# Fitting a nanobody to a bacterial carbonic anhydrase

The surface this nanobody covers on a bacterial carbonic anhydrase is mostly helical, with a loop at either edge. It mixes charged side chains with nonpolar patches. All the structures and outcomes described here are computed, and none is measured in an experiment.

Target sequence: MEHLIEGYRVYREKRWPELRALHRSLAQRGQAPQTLVIACADSRVDPATIFNADPGELFVVRNVANLAPPFEEAPGFHGVSAAIEFAVTQLQVQTIVVMGHAQCGGVAAALDDHVRDPHSFLDAWIGLLDTAKERVIHLDGDRHSALEYESIRVTLENLATFPFIQKAMRERDLKLVGMHYGVADGSLELLDTETGDFNPVL

Starting nanobody sequence: QVQLQESGGGLVQAGGSLRLSCAASAAIGRLAAAGWYRQAPGKERAAAAAASGYGSTWAADSVKGRFTISRDNAKNTVYLQMNSLKPEDTAVYYCAAVFWTSGIKAYWGQGTQVTVSS

Modelled complex:
Amino acid sequence: MEHLIEGYRVYREKRWPELRALHRSLAQRGQAPQTLVIACADSRVDPATIFNADPGELFVVRNVANLAPPFEEAPGFHGVSAAIEFAVTQLQVQTIVVMGHAQCGGVAAALDDHVRDPHSFLDAWIGLLDTAKERVIHLDGDRHSALEYESIRVTLENLATFPFIQKAMRERDLKLVGMHYGVADGSLELLDTETGDFNPVL
Amino acid sequence: QVQLQESGGGLVQAGGSLRLSCAASAAIGRLAAAGWYRQAPGKERAAAAAASGYGSTWAADSVKGRFTISRDNAKNTVYLQMNSLKPEDTAVYYCAAVFWTSGIKAYWGQGTQVTVSS
Repeated sequence: MEHLIEGYRVYREKRWPELRALHRSLAQRGQAPQTLVIACADSRVDPATIFNADPGELFVVRNVANLAPPFEEAPGFHGVSAAIEFAVTQLQVQTIVVMGHAQCGGVAAALDDHVRDPHSFLDAWIGLLDTAKERVIHLDGDRHSALEYESIRVTLENLATFPFIQKAMRERDLKLVGMHYGVADGSLELLDTETGDFNPVL
Repeated sequence: QVQLQESGGGLVQAGGSLRLSCAASAAIGRLAAAGWYRQAPGKERAAAAAASGYGSTWAADSVKGRFTISRDNAKNTVYLQMNSLKPEDTAVYYCAAVFWTSGIKAYWGQGTQVTVSS
């Protein structure tokens, strides 16, 4: 805990003076981010750092393996789906980015052939990758990397099942974008939605 | 340029069945997701069912167990099987589909009337 408090003191001393006017403005007018980022909870892939973003630029959801479930009408405690709804209908973001990454622990867990525990939150959550896993399990090559990319595609298709996303895409050209971040080399790849391939940004 | 076209609507007695189809007039790209919406007289258009290319489906509580969405990826065609129809299912039914294009894009059809008589 002491390490976190010291980090805050450094932030308060070195960053806050430069950010004070921006924070004051955001407190008065509210946030207006143009982008929702769905990213992994992995400690190496913070979207604000990777995208060099200032406060107020990104609305961020983080979870294991950068996933979204398909749309469900039934009410419940759906944290990811509620954040998506808020971003699209209330904040009216222009773009949803799904950012996957290399060496994803959630992807590794999905590929592990362990017996699924029906009382496990993690096993249930990584089950969202089951159909994506079926597409890559027969590959002779690097199945881990293949599922990293497929996790982005399946999340984008699940987002496309949301009625308010379909509406926003039609009426205000909401963009759905896939990205893949290389933890080891800092590379970023962009999903070409026509071909399905990932291409380097640099 | 490419449009979605619904078909299979009509008049049916309560308890009966209909199968709606939605097809693109030409290839747009791979189908990423599809949905069926309905708009009863004097009501807002509401989502009834949806499917993804990875096989997940959902249906609204009011039609769950009676309506089944399915898709034929080779034909870029989406179906809605409606069983045990009730008078309250009377509405214009609209297809929406999302395709992998140069940009992921959503399209809507013009609608098909379904009328369920008592």

Residues are numbered sequentially along each chain, without an antibody numbering scheme. Initially, the binder's CDR2 loop lies against target R135, E157 and the P70–E73 loop. CDR3 reaches from target E157 toward M169 and T193, while framework residues meet target P163 and Q166.

Every substitution is in the binder. Each candidate is built on the best design so far, called the baseline, and compared with it.

## 1. A34L, G35Q and S52Q

In CDR1, A34 and G35 only graze target Q166, while S52 in CDR2 brushes target E157, N158 and T161. Where does this candidate land relative to the baseline?

Far below it in predicted binding. No reliable pose emerges. All three substitutions add bulk, so crowding is plausible, but none can be singled out.

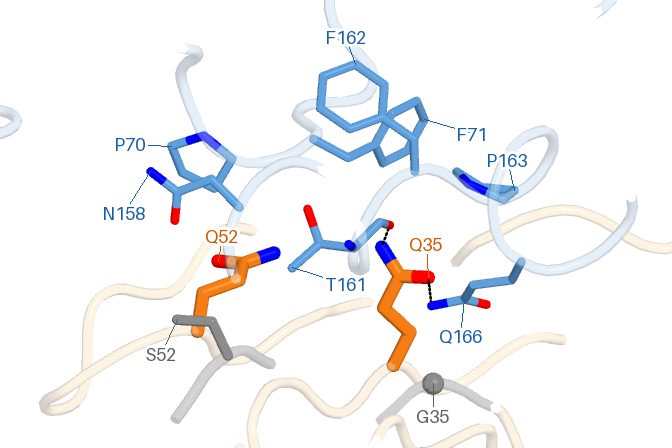
S52Q and G35Q near target N158, T161 and Q166, with old side chains in gray, new ones in orange and target residues in blue. These views use one predicted model apiece and draw its polar contacts as dashes; the discussion ignores those that don't recur across predictions.

## 2. Y54F

Y54 in CDR2 nestles among target T131, A132, R153, V154 and E157 and hydrogen-bonds to target R135 and E150. How does Y54F look for binding?

Poor: predicted binding deteriorates sharply. Phenylalanine still rests against target T131, R135, V154 and E157, but the hydrogen bonds disappear. The tyrosine hydroxyl probably anchors the ring among these charged neighbors.

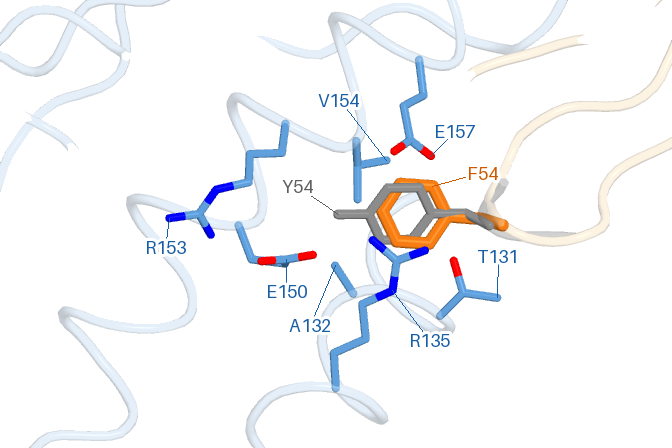
Y54F beside target R135, E150, V154 and E157.

## 3. A32S and W58L

A32 in CDR1 touches target E157, and W58 in CDR2 lies against target F71 and E73. With only these two differences from the baseline, would binding stay the same?

No, it is predicted to fall steeply. The binder has no dependable placement. Leucine may cover target F71 less well than tryptophan, though A32S could also contribute.

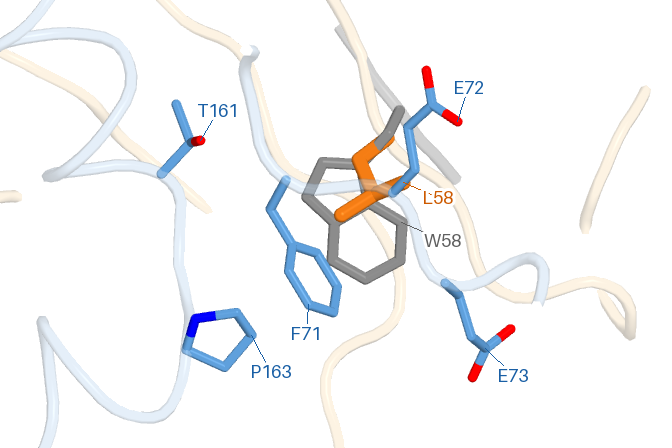
W58L overlaid on the baseline pose, near target F71 and E73.

## 4. W100Y and S102G

In CDR3, W100 contacts target R153, L156, L191 and T193 and hydrogen-bonds to target E157. S102 skims target T193 and E194. Is this candidate worth pursuing?

Yes, it is predicted to bind better, and both substitutions enter the baseline. Y100 keeps the E157 hydrogen bond and the T193 contact. The G102 backbone now bonds to target E194, while binder T101 loses its backbone bonds to that loop. Binder A50 and S52 settle against target T161 and E157, respectively.

Glycine may let CDR3 bend more comfortably while tyrosine preserves an aromatic hydrogen-bond donor, but their contributions cannot be separated.

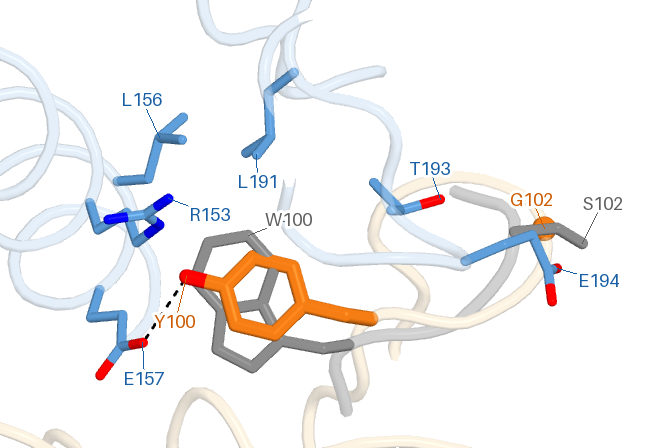
W100Y and S102G beside target E157, T193 and E194.

## 5. Y100R

Y100 hydrogen-bonds to target E157 and leans on target T193. Does an arginine here outperform the baseline?

No, it underperforms badly in the prediction. No convincing complex forms. Arginine could in principle pair with E157, but it lacks the rigid aromatic ring and brings positive charge near target R153.

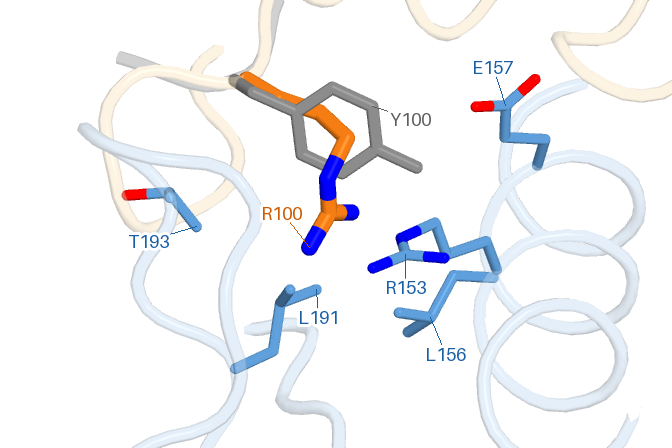
Y100R overlaid on the baseline pose, near target R153, E157 and T193.

## 6. Y54N

Y54 still sits between target R135 and V154, hydrogen-bonding to target E150. What does Y54N do to affinity?

It greatly reduces predicted affinity. The pose becomes uncertain. Asparagine is polar but probably too short to fill the site. Together with Y54F, this suggests that both ring and hydroxyl matter.

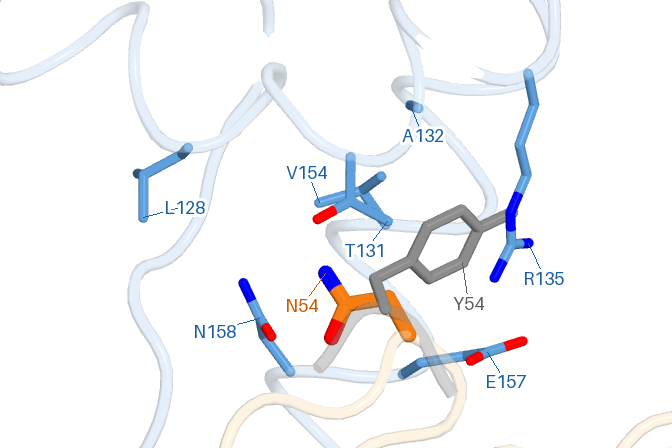
Y54N overlaid on the baseline pose, near target R135, V154 and E157.

## 7. A50D, G53T and A96V

In CDR2, A50 touches target T161, and the G53 backbone bonds to target R135 and E157. A96 in CDR3 hardly reaches target Q166. Where does this combination land?

Far below the baseline in predicted binding, with no trustworthy pose. Burying an aspartate or restricting the glycine turn could be costly, though the cause remains unresolved.

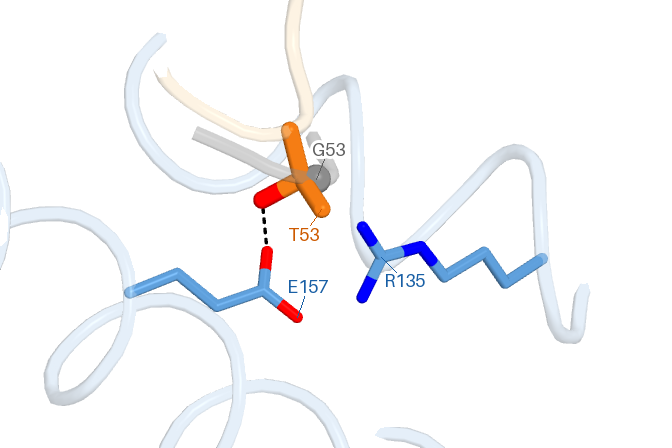
G53T beside target R135 and E157.

## 8. S52I, S56R and Y100V

S52 contacts target E157, and Y100 hydrogen-bonds to it. S56 in CDR2 touches target P70 and bonds to target N158. How do these substitutions look for binding?

Poor: modelled binding drops steeply, and the binder finds no settled position. Valine cannot supply tyrosine's hydrogen bond, and the enlarged CDR2 side chains may also crowd the interface.

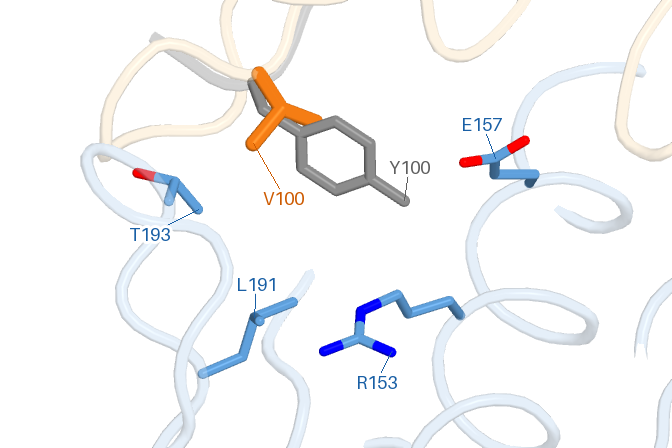
Y100V overlaid on the baseline pose, near target E157 and T193.

## 9. T57R

T57 in CDR2 has no lasting contact with the target. If T57R is the only difference, does binding remain the same?

No, it is predicted to increase, and R57 joins the baseline. The arginine makes no consistent target contact either, so the contacts do not explain the gain.

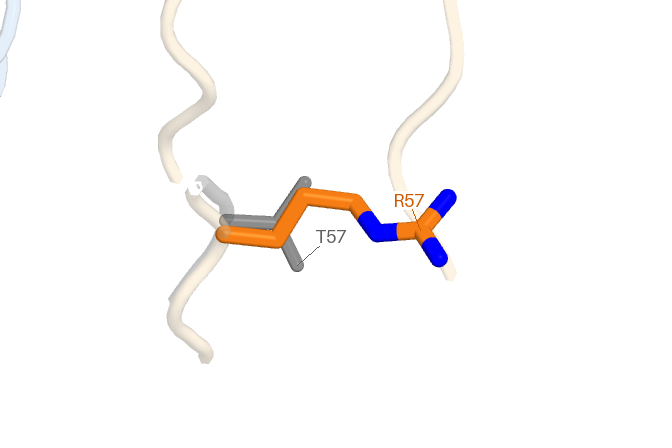
T57R, with no target residue close enough to draw.

## 10. G29F, T101G and K105R

G29 in CDR1 makes no regular target contact. In CDR3, T101 grazes target T193 and E194, and K105 grazes target M169. Is this candidate worth pursuing?

No, it is predicted to bind far worse. No clear pose is found. Removing one glycine and adding another might alter the loop shapes, but the sparse contacts offer no explanation.

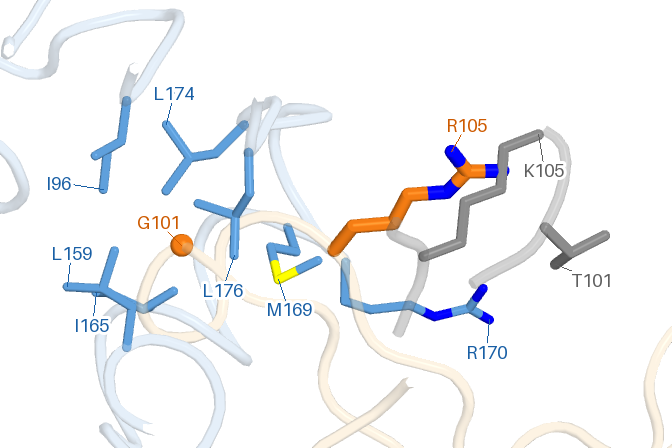
T101G and K105R overlaid on the baseline pose, with target M169, R170 and L176.

## 11. R30D, A50G and A106L

R30 in CDR1 sits near the like-charged target R153. A50 touches target T161, and A106 in CDR3 touches target M169. Does this candidate outperform the baseline?

Yes, it binds better in the prediction, and all three substitutions carry forward. L106 contacts both Q166 and M169 on the target. D30 and G50 make no persistent contact, while binder A33 regains a contact with target T161 and binder S56 loses its bond to target N158.

Relief of charge repulsion and fuller nonpolar packing are both plausible reasons, though neither is tested alone.

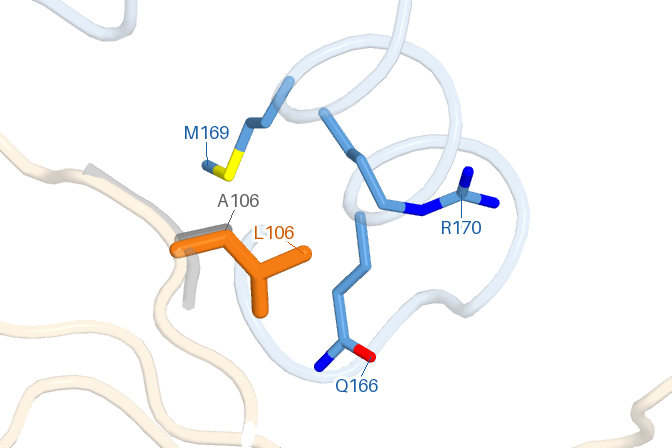
A106L beside target Q166, M169 and R170.

## 12. G53Y, Y54F and Y100L

G53 now only brushes target R135 and E157. Y54 hydrogen-bonds to target R135 and E150, and Y100 to target E157 and, through its backbone, T193. What do these substitutions do to affinity?

They sharply reduce predicted affinity and leave the pose unresolved. Both tyrosine hydroxyls are removed and a bulky ring enters the turn. Y54F is already harmful alone, so the roles of the others are unclear.

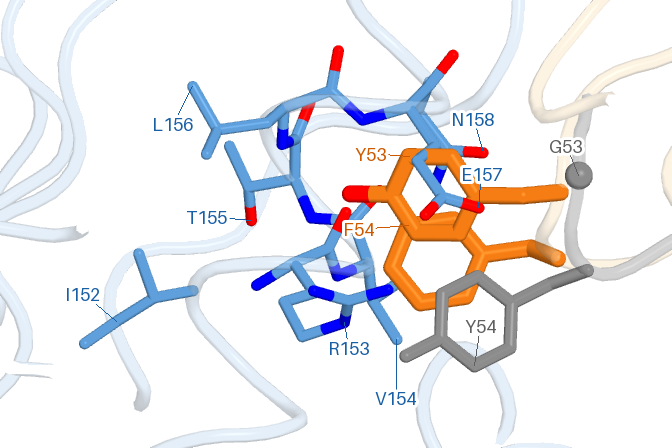
Y54F and G53Y overlaid on the baseline pose, near target R153, V154 and E157.

## 13. Y100Q

Besides bonding to target E157, Y100 rests on target L191 and T193. Where does Y100Q land relative to the baseline?

Far below it in computed binding, without a credible pose. Glutamine can donate a hydrogen bond, so, as with arginine, the missing aromatic surface is a likely problem.

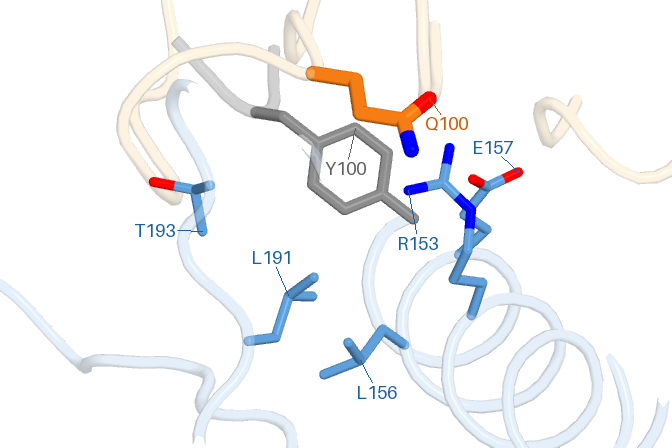
Y100Q overlaid on the baseline pose, near target E157, L191 and T193.

## 14. L31Y

L31 in CDR1 makes only glancing contact with target E157. How does L31Y look for binding?

Poor: predicted binding deteriorates greatly. The binder cannot be placed reliably. So small a contact does not explain the loss, though leucine may help support the loop's shape.

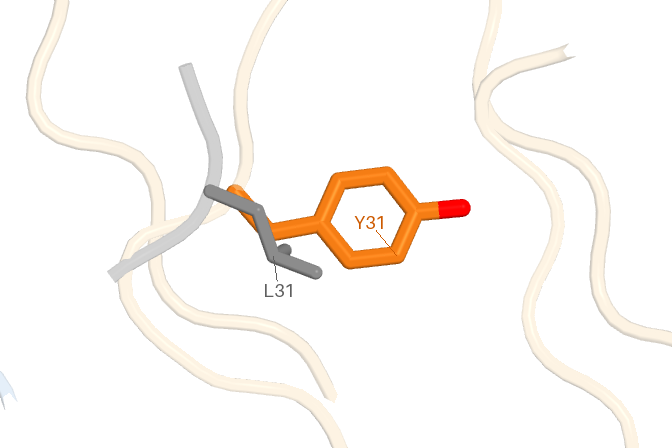
L31Y overlaid on the baseline pose, with no target residue close enough to draw.

## 15. S56V and W58M

S56 touches target P70, while W58 spans target F71 and P163. With these two replaced, does binding remain the same?

No, it is predicted to decrease greatly. V56 keeps the P70 contact, but M58 touches target T161 instead of F71 and P163, and binder S52 loses contact with target E157. As in the candidate containing W58L, a broad ring seems hard to replace, although neither candidate changes W58 alone.

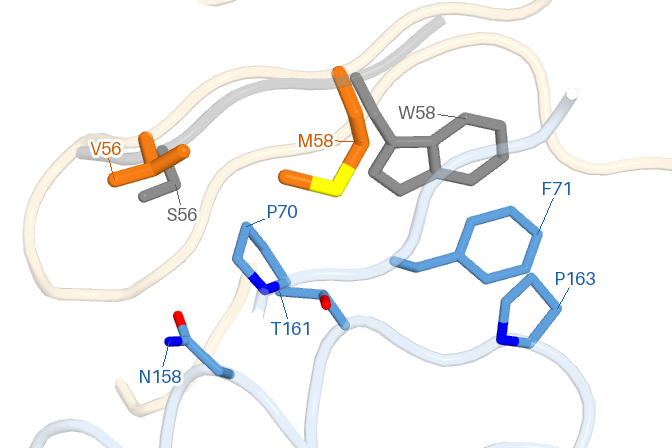
W58M and S56V near target P70, F71, T161 and P163.

## 16. L31Y, G53P and Y100N

L31 and G53 lie at the fringe of target E157, while Y100 hydrogen-bonds to it. Is this combination worth pursuing?

No, it is expected to bind far worse, and no firm pose appears. L31Y is harmful by itself. Proline may also strain the turn, and asparagine lacks tyrosine's reach and ring.

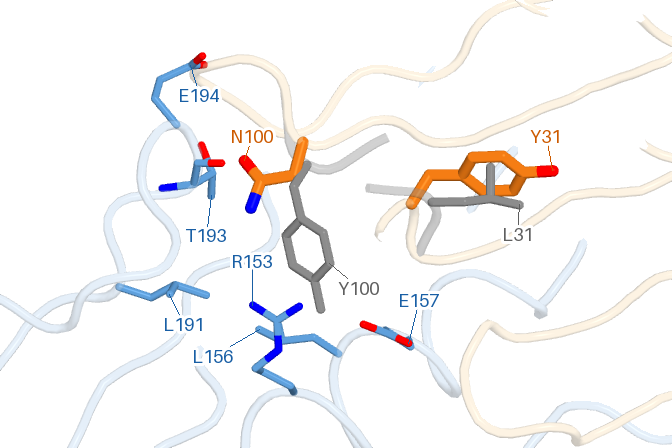
Y100N and L31Y overlaid on the baseline pose, with target E157, L191 and T193.

## 17. S56N and I104V

S56 touches target P70, and I104 in CDR3 fits against target L156, L176 and T193. Does this candidate outperform the baseline?

No, it falls far short in predicted binding. Its placement is uncertain. Valine may underfill the nonpolar patch, or asparagine may fit poorly beside the proline.

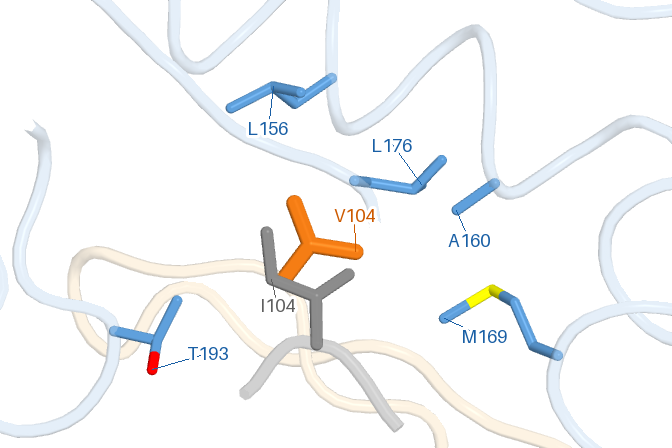
I104V near target L156, L176 and T193.

## 18. Y54F

Y54 retains its hydrogen bonds to target R135 and E150 in a baseline that has changed since candidate 2. What does Y54F do to affinity now?

It again reduces predicted affinity sharply. This time no dependable pose remains, suggesting that the gains elsewhere cannot make up for the hydroxyl.

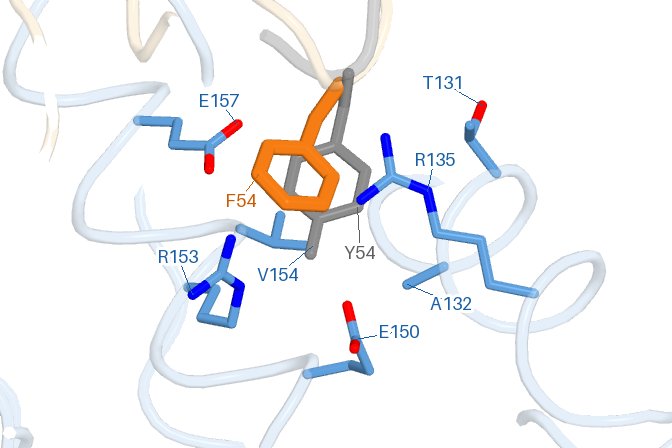
Y54F overlaid on the baseline pose, near target R135, E150 and E157.

## What this target wants from a binder

The best design is candidate 11, which carries R30D, A50G, T57R, W100Y, S102G and A106L. It is predicted to bind far better than the starting nanobody, with a confidently modelled interface.

Final nanobody sequence: QVQLQESGGGLVQAGGSLRLSCAASAAIGDLAAAGWYRQAPGKERAAAAGASGYGSRWAADSVKGRFTISRDNAKNTVYLQMNSLKPEDTAVYYCAAVFYTGGIKLYWGQGTQVTVSS

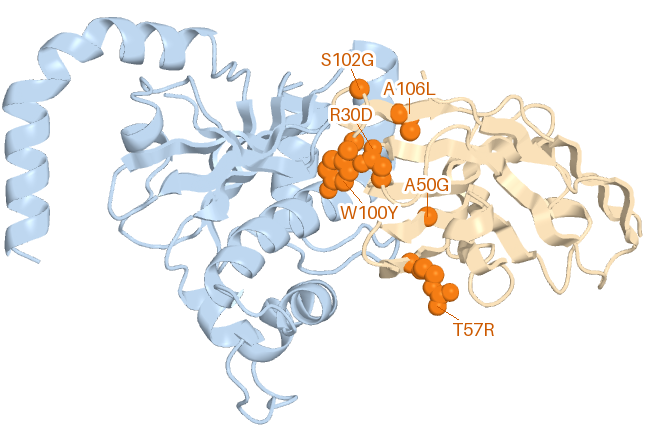
The final complex, with the target in pale blue, the binder in pale orange and side chains that differ from the start as orange spheres.

The predictions most clearly favor two aromatic binder residues that also make hydrogen bonds. Position 54 prefers tyrosine, with its ring against target V154 and its hydroxyl near target R135 and E150. Position 100 accepts tryptophan or tyrosine against target E157 and T193, with tyrosine in the best design.

With less certainty, because these positions change only in combinations, they favor W58 over target F71 and P163, I104 against target L156 and L176, and L106 against target M169. Glycine at binder position 102 suits the target's T193–E194 loop, and small residues seem preferable at binder positions 52, 53 and 56. R57 helps for reasons the contacts do not reveal.

The predictions argue against removing the Y54 hydroxyl, placing nonaromatic side chains at binder positions 54 or 100, and swapping L31 for tyrosine. Positive charge near target R153 may also be best avoided.